Interviewer: The starting design is a nanobody against a type II toxin-antitoxin system RelE/ParE family toxin from Chitinophagaceae, possibly just one domain of it.

Target: MPKYFITKKAVEDLTAIWEYTFETWSERQADKYYAMLAATFEQILEHPEMGKKYPEVDAGLMGLRVGKHIVFYRMMPANDIEVIRILHQSMDLKSRMEE

Starting nanobody: QVQLVESGGGLVQAGDSLRLSCAASGRTYSLVQMAWFRQAPGKEREFVAAIDLYFGRTYYADSVRGRFTISKDNAKNTVNLRMNSLKSEDTAIYYCAALEYLALNALHEPEVYDYWGQGTQVTVSS

Folding the sequences together gives this model.
């Protein structure tokens, strides 16, 4: 069964998004946005090819837009997925990917 | 390198409570998810509980939900399992496991975890 693995950096991204949403709107909205992002990981497992390629950022990198963010991921053996980063669409992607 | 050391196992009577601890050492900042598994004689290692170290979200096997509580101690790099209302079927070796990823669709799969402790025996007598 295919699995997704969320890197430490991506979990930090997710945490920051949750905290920002919590402070700006509410805990309910933060949990909803978190759930939407988590559901996207499952969608990527089912159809990993549907993301846009980002070779200008890093070779093999794929991205799928969800709300105002892009879920960046890489395909792994056994159809597994590694979620690399979750970045706001307005960010300098190359700079943030190298952090 | 991460090392996990379990403690708190022992012999108790049905209905008793017991608290297990898992102390993590080494490159513990790399850990994202921790879990407890157990293995009874002649059975495969089975999932008991997991915790997301960043959000503090907790997950439980149906057989222990409502009786067991996983928690982390922010000050000590430890994850605890408080086991209430113990039953004879809870008798097993309890293992702490840790992962440098969050893998929510595979919480119950032992092969996903990078690090394991040596285990601590819990025996529940009637």
């Amino acid at each position: 069964m295919p699995k997704y693995f969320i890197t430490k950096k991506a979990v930090e991204d997710l945490t920051a998004i949750w905290e920002y949403t919590f402070e700006t709107w509410s805990e309910r909205q933060a949990d909803k946005y978190y759930a939407m992002l988590a559901a996207t990981f499952e969608q990527i497992l089912e159809h990993p090819e549907m993301g846009k390629k980002y070779p200008e950022v890093d070779a093999g990198l794929m991205g799928l837009r969800v709300g105002k963010h892009i879920v960046f991921y890489r395909m792994m053996p056994a159809n597994d997925i590694e979620v690399i980063r979750i970045l706001h669409q307005s960010m300098d992607l190359k700079s943030r990917m190298e952090e | 390198q991460v090392q996990l050391v379990e403690s708190g196992g022992g012999l108790v009577q049905a209905g008793d409570s017991l608290r297990l601890s898992c102390a993590a050492s080494g490159r513990t900042y790399s850990l994202v998810q921790m879990a407890w598994f157990r293995q009874a004689p002649g059975k495969e290692r089975e999932f008991v509980a997991a915790i997301d170290l960043y959000f503090g979200r907790t997950y439980y096997a149906d057989s222990v939900r409502g009786r067991f509580t996983i928690s982390k101690d922010n000050a000590k790099n430890t994850v605890n399992l408080r086991m209430n209302s113990l039953k004879s079927e809870d008798t097993a070796i309890y293992y702490c496991a840790a992962l440098e990823y969050l893998a929510l669709n595979a919480l119950h799969e032992p092969e996903v975890y990078d690090y394991w402790g040596q285990g601590t025996q819990v025996t529940v007598s009637s």

How does it sit?

Designer: Every structure and shift in binding here comes from a prediction model, not from measurement. Numbering runs sequentially along each chain, without an antibody scheme.

The nanobody's CDR3 lies along the target's first strand, K3 to I6, where binder L102 and N105 hydrogen-bond to the backbone. CDR1 and CDR2 cover a helical face that includes target K8, V11, W18 and Y34. Two salt bridges join binder R57 to target D31 and binder E109 to target K3.

Interviewer: Each round changes the parent, the best design so far. What does V32G+Y101A do?

Designer: It is predicted to weaken binding sharply, and the model cannot place the nanobody reliably. In the parent, V32 in CDR1 rests against target K8 and V11, while Y101 in CDR3 covers target F5, I6 and T7 and hydrogen-bonds to E82. Both changes strip away contact surface, so neither can be singled out.

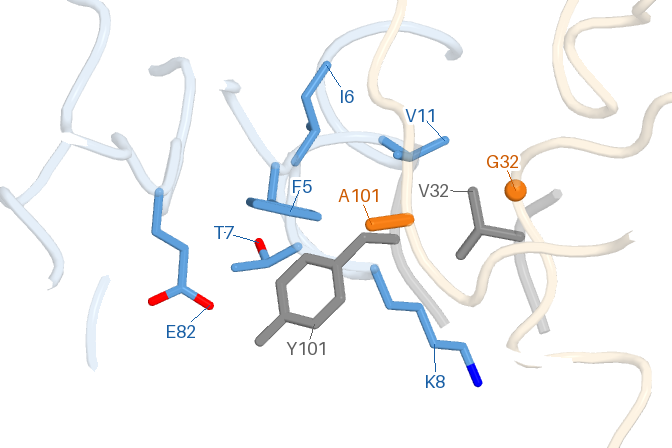
V32G+Y101A near target F5, K8, V11 and E82, with old side chains gray, new ones orange and target residues blue. These views use one predicted model apiece and draw its polar contacts as dashes; the description keeps to bonds found in a majority of the models.

Interviewer: What about E109L, in CDR3?

Designer: It comes out far behind in the prediction, with no dependable pose. Leucine cannot form the glutamate's salt bridge to target K3, though a greasy side chain at a polar site could matter as much as the missing charge.

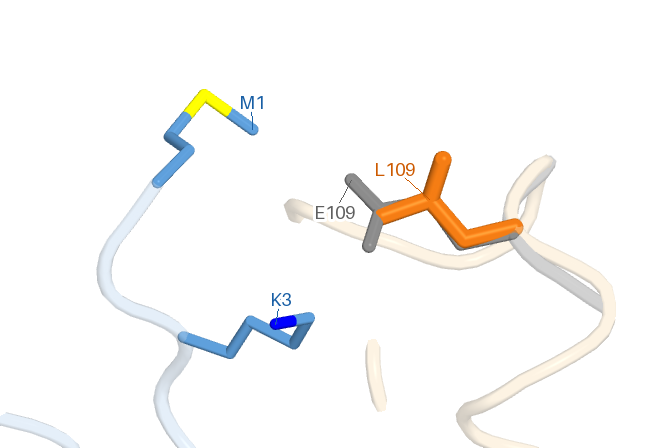
E109L overlaid on the parent's pose, near target M1 and K3.

Interviewer: And D52K+L102R?

Designer: The pair underperforms badly in silico, leaving the placement uncertain. D52 in CDR2 only grazes target Y34, but L102 in CDR3 nestles against target I6 and V11. Arginine probably suits that hydrophobic patch poorly, although the charge reversal at 52 may contribute.

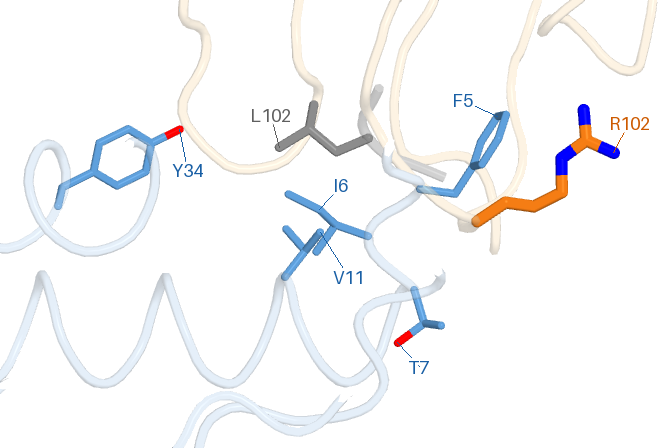
L102R overlaid on the parent's pose, near target I6, V11 and Y34.

Interviewer: How does N105Y fare?

Designer: It is predicted to diminish binding greatly, and no trustworthy pose emerges. The amide of N105 in CDR3 hydrogen-bonds to the backbone of target P2 and Y4. A long aromatic side chain is unlikely to reproduce that close geometry.

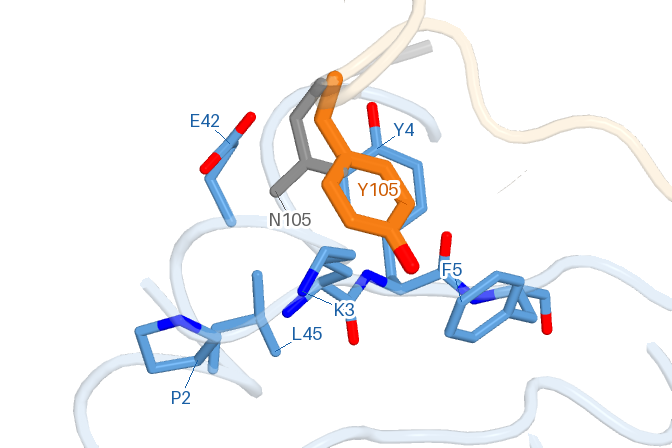
N105Y overlaid on the parent's pose, near target P2, K3 and Y4.

Interviewer: What happens with F55Q, in CDR2?

Designer: It is predicted to strengthen binding and becomes the parent. Phenylalanine touches target L14, T15, W18 and Y34, while glutamine keeps only W18 and Y34. Fewer contacts don't explain a gain, but a flexible, polar side chain may sit more comfortably beside those two rings.

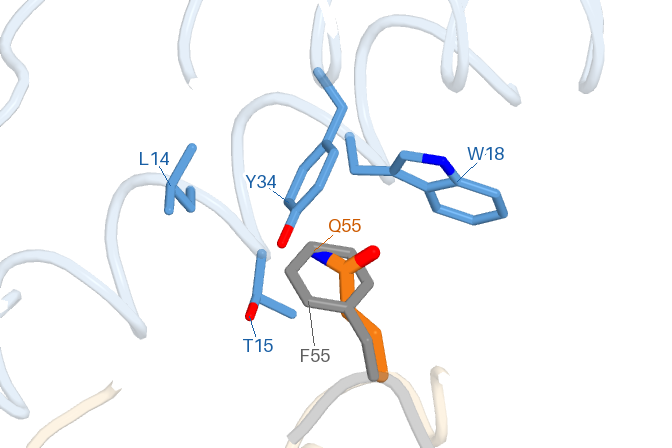
F55Q with target L14, T15, W18 and Y34.

Interviewer: In the same loop, R57Y+Y59A?

Designer: That falls far behind in the prediction. Tyrosine at 57 still leans on target Y34 but gives up arginine's salt bridge to D31. Alanine at 59 loses a faint touch on target Y34, and binder Q55 loses that residue too. The missing charge pair is a plausible cause, but it isn't tested alone.

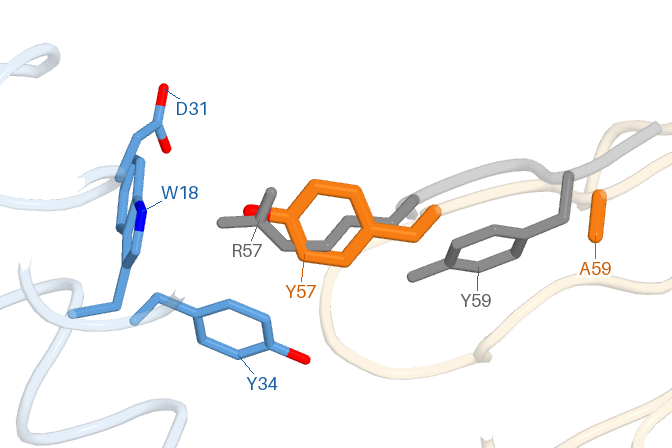
R57Y+Y59A with target W18, D31 and Y34.

Interviewer: And Y54F, also in CDR2?

Designer: It is predicted to weaken binding severely, with no convincing pose. Y54 lies against target K8, V11 and E12. Only its hydroxyl is removed, which suggests that a polar tip matters near those charged residues, although the parent shows no specific hydrogen bond to account for it.

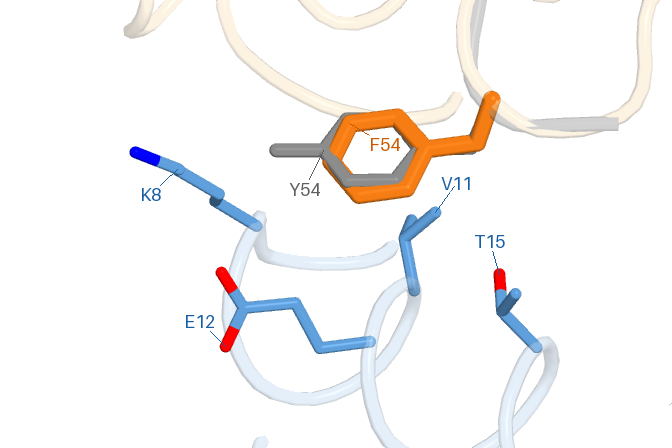
Y54F overlaid on the parent's pose, near target K8, V11 and E12.

Interviewer: Back in CDR3, what does L104M do?

Designer: It underperforms by a wide margin in silico. Leucine sits against target Y4, and methionine keeps that contact while also reaching F41. The contacts don't explain the drop, and touching more of the target is evidently no guarantee of improvement.

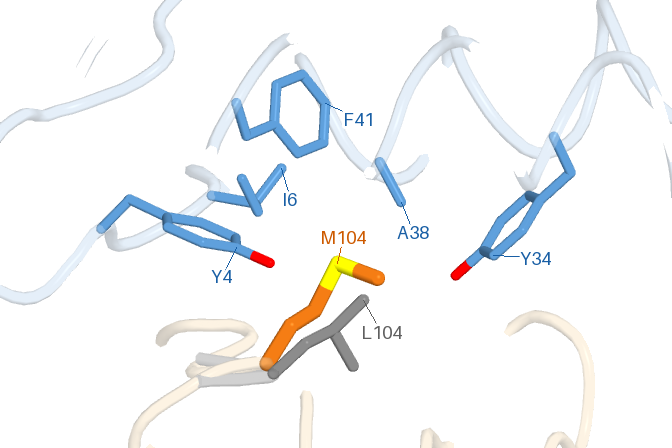
L104M with target Y4 and F41.

Interviewer: And L104F?

Designer: It too comes out far behind in the prediction, this time without a reliable pose. A rigid ring keeps the site hydrophobic, so the space beside target Y4 probably selects for shape as well.

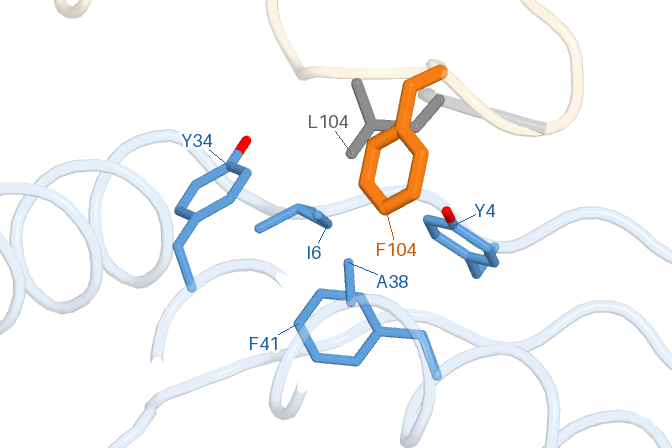
L104F overlaid on the parent's pose, near target Y4, I6 and F41.

Interviewer: What about N105S?

Designer: It is predicted to diminish binding steeply, and the placement becomes uncertain. Serine can hydrogen-bond, but it is shorter than asparagine and presumably cannot engage the backbone of both target P2 and Y4.

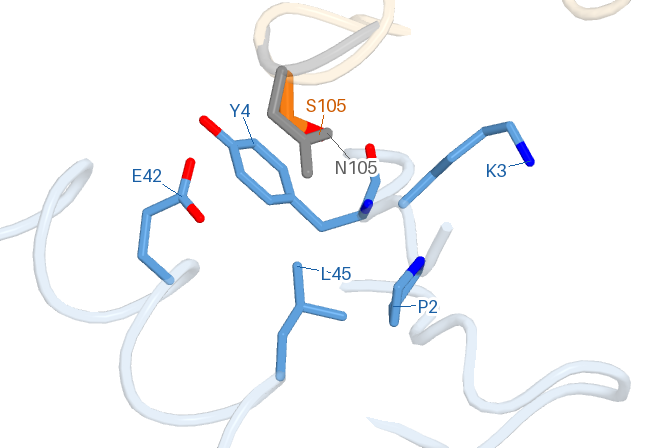
N105S overlaid on the parent's pose, near target P2, K3 and Y4.

Interviewer: How does Y101W do?

Designer: It underperforms heavily in silico, and the model settles on no firm pose. Tryptophan is broader than tyrosine and lacks its hydroxyl, so it may fit poorly over target F5 to T7 or miss the hydrogen bond to E82.

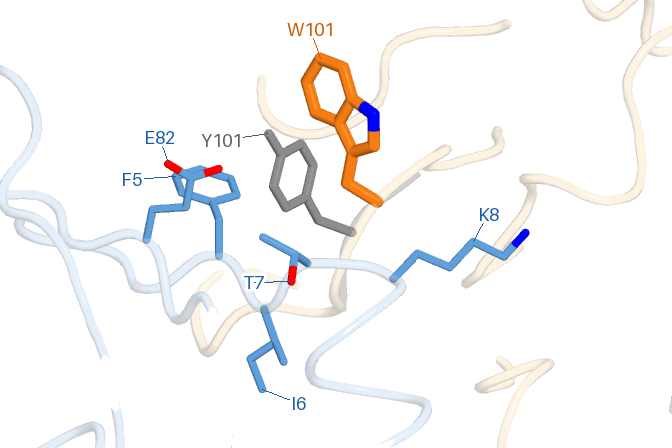
Y101W overlaid on the parent's pose, near target F5, T7 and E82.

Interviewer: And A103V, in CDR3?

Designer: That is predicted to boost binding, and it joins F55Q in the parent. Both residues contact target F5, but valine's extra methyl groups probably fit the ring more snugly. Meanwhile, binder E109 loses its salt bridge to target K3, so that bridge seems dispensable here and may not be the whole story behind E109L.

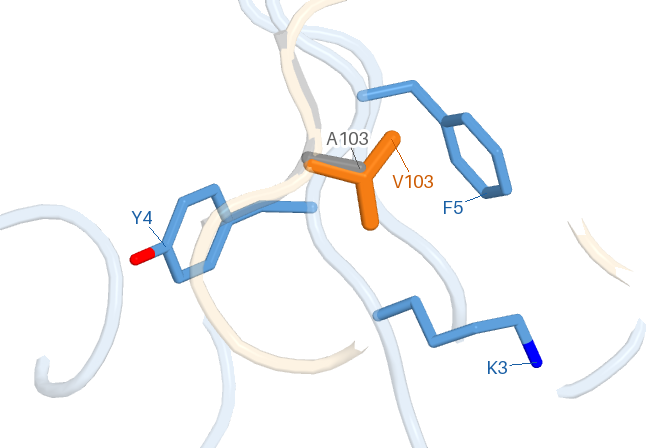
A103V with target K3, Y4 and F5.

Interviewer: What does L104V do next door?

Designer: It comes out well behind in the prediction, a large drop. The shorter valine only brushes target Y4. Taken with methionine and phenylalanine, this suggests that the site needs leucine's particular reach and branching.

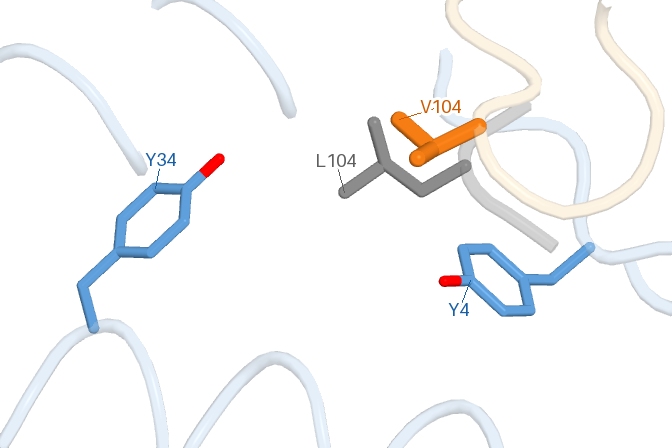
L104V with target Y4 and Y34.

Interviewer: And L99G+Y101R, both in CDR3?

Designer: The pair outperforms the parent in silico and is carried forward. Arginine keeps contact with target F5 and I6, lets go of T7, and turns the hydrogen bond with E82 into a salt bridge. Binder V103 now reaches target K3 and binder L104 reaches target I6, while binder Y54 leaves target K8.

Position 99 has no steady contact before or after, though glycine might let the loop settle differently. The charge pairing is an appealing explanation, but the credit belongs to both changes together.

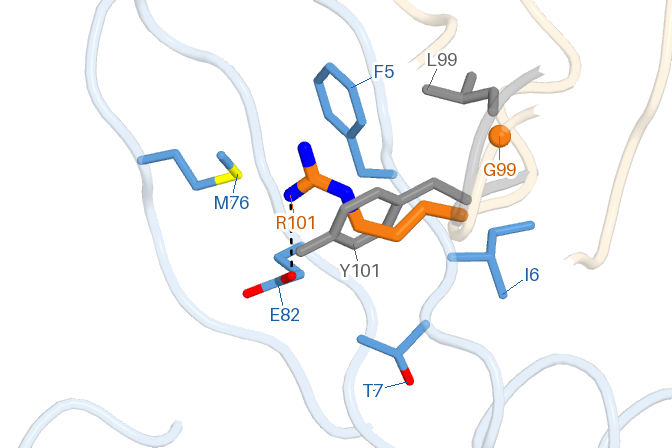
L99G+Y101R with target F5, I6 and E82.

Interviewer: What about V32L, in CDR1?

Designer: It is predicted to weaken binding greatly. Leucine keeps target K8 but loses V11. Elsewhere, binder R101 loses its salt bridge to target E82, and binder V112 comes off target F5. The extra bulk seems to nudge CDR3 out of position.

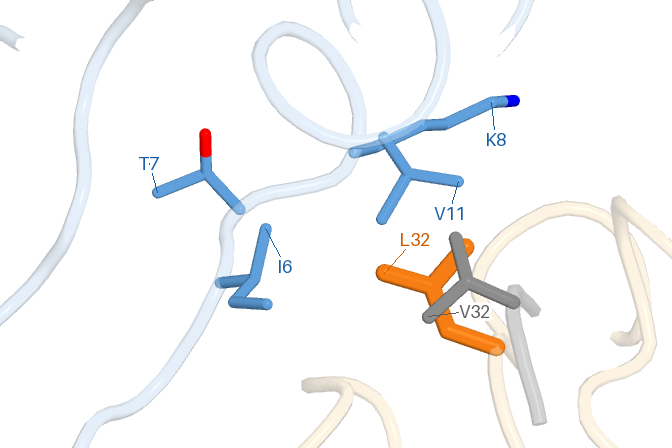
V32L with target K8 and V11.

Interviewer: And L102F?

Designer: It underperforms drastically in silico, with no dependable placement. L102 fits against target I6 and V11 while its backbone hydrogen-bonds to that of I6. A ring may crowd the spot and disturb that pairing.

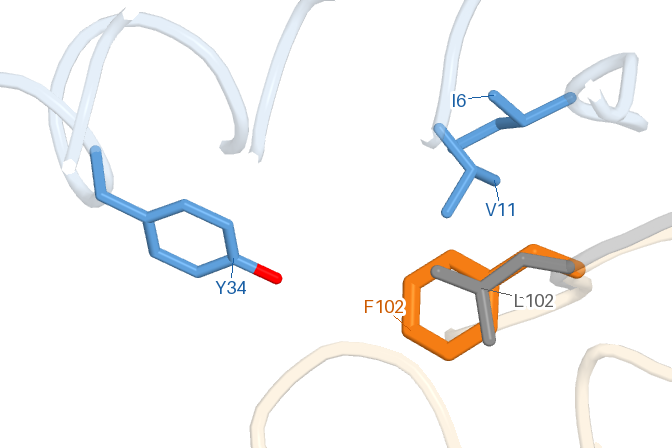
L102F overlaid on the parent's pose, near target I6, V11 and Y34.

Interviewer: What does Y29W do in CDR1?

Designer: It comes out about level in the prediction, so the parent stays. Y29 makes a backbone hydrogen bond to target K8 in the starting design, but by now it only skims that residue, as does tryptophan. The side chain probably contributes little.

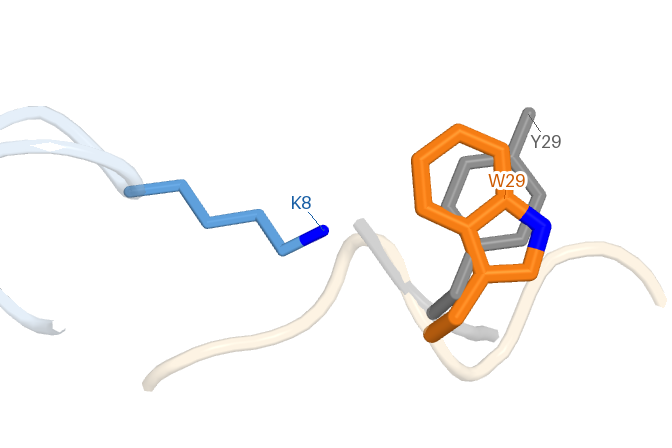
Y29W with target K8.

Interviewer: And E111D, in CDR3?

Designer: Predicted binding is essentially unchanged, and the change isn't kept. Glutamate just grazes target K3, and the shorter aspartate has no lasting contact, so there seems little to lose.

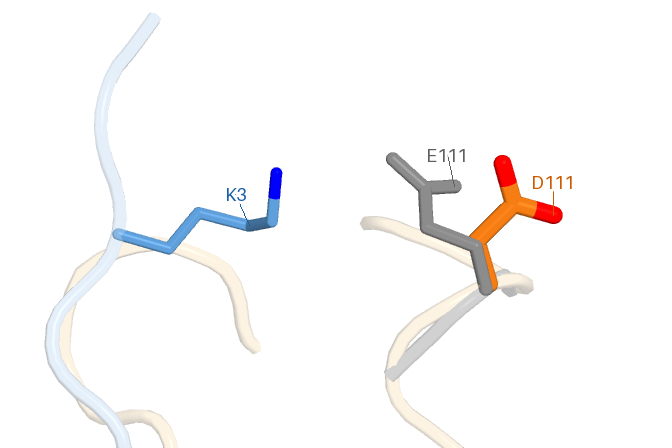
E111D with target K3.

Interviewer: How about N105G?

Designer: It is predicted to diminish binding sharply, again without a credible pose. Glycine has no side chain to bond with the backbone of target P2 and Y4. Like tyrosine and serine, it points to a need for asparagine's amide.

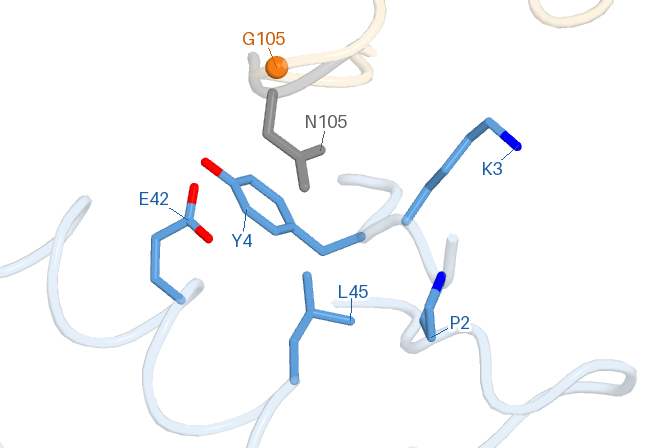
N105G overlaid on the parent's pose, near target P2, K3 and Y4.

Interviewer: Which design is best overall?

Designer: The one carrying F55Q+L99G+Y101R+A103V. It comes out far ahead of the start in the prediction, with a confidently modelled interface.

Its sequence: QVQLVESGGGLVQAGDSLRLSCAASGRTYSLVQMAWFRQAPGKEREFVAAIDLYQGRTYYADSVRGRFTISKDNAKNTVNLRMNSLKSEDTAIYYCAAGERLVLNALHEPEVYDYWGQGTQVTVSS

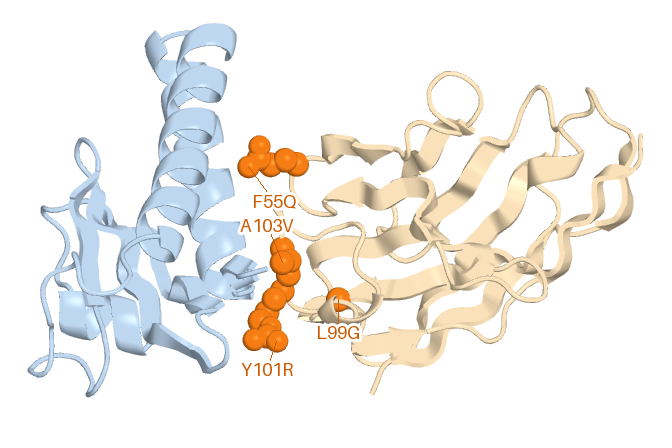
The whole final complex, with the target pale blue, the binder pale orange and side chains that differ from the start as orange spheres.

Interviewer: What does this target want from a binder?

Designer: The predictions favor a CDR3 fitted closely to the target's first strand. That means L102 against target I6 and V11, V103 on target K3 and F5, L104 on target Y4 and I6, and N105 bonding to the target backbone. They also favor R101 facing target E82, at least alongside G99.

On the helical face, they favor compact V32 against target K8 and V11, and Y54 with its hydroxyl near target V11 and E12. Polar Q55 lies against target T15, W18 and Y34 in the final model, and R57 pairs with target D31.

They argue against larger rings at binder positions 101, 102 and 104, extra bulk at 32, leucine at 109, and replacing L104 or N105 even with similar residues. The peripheral positions 29 and 111 tolerate the conservative changes tried, with no predicted gain.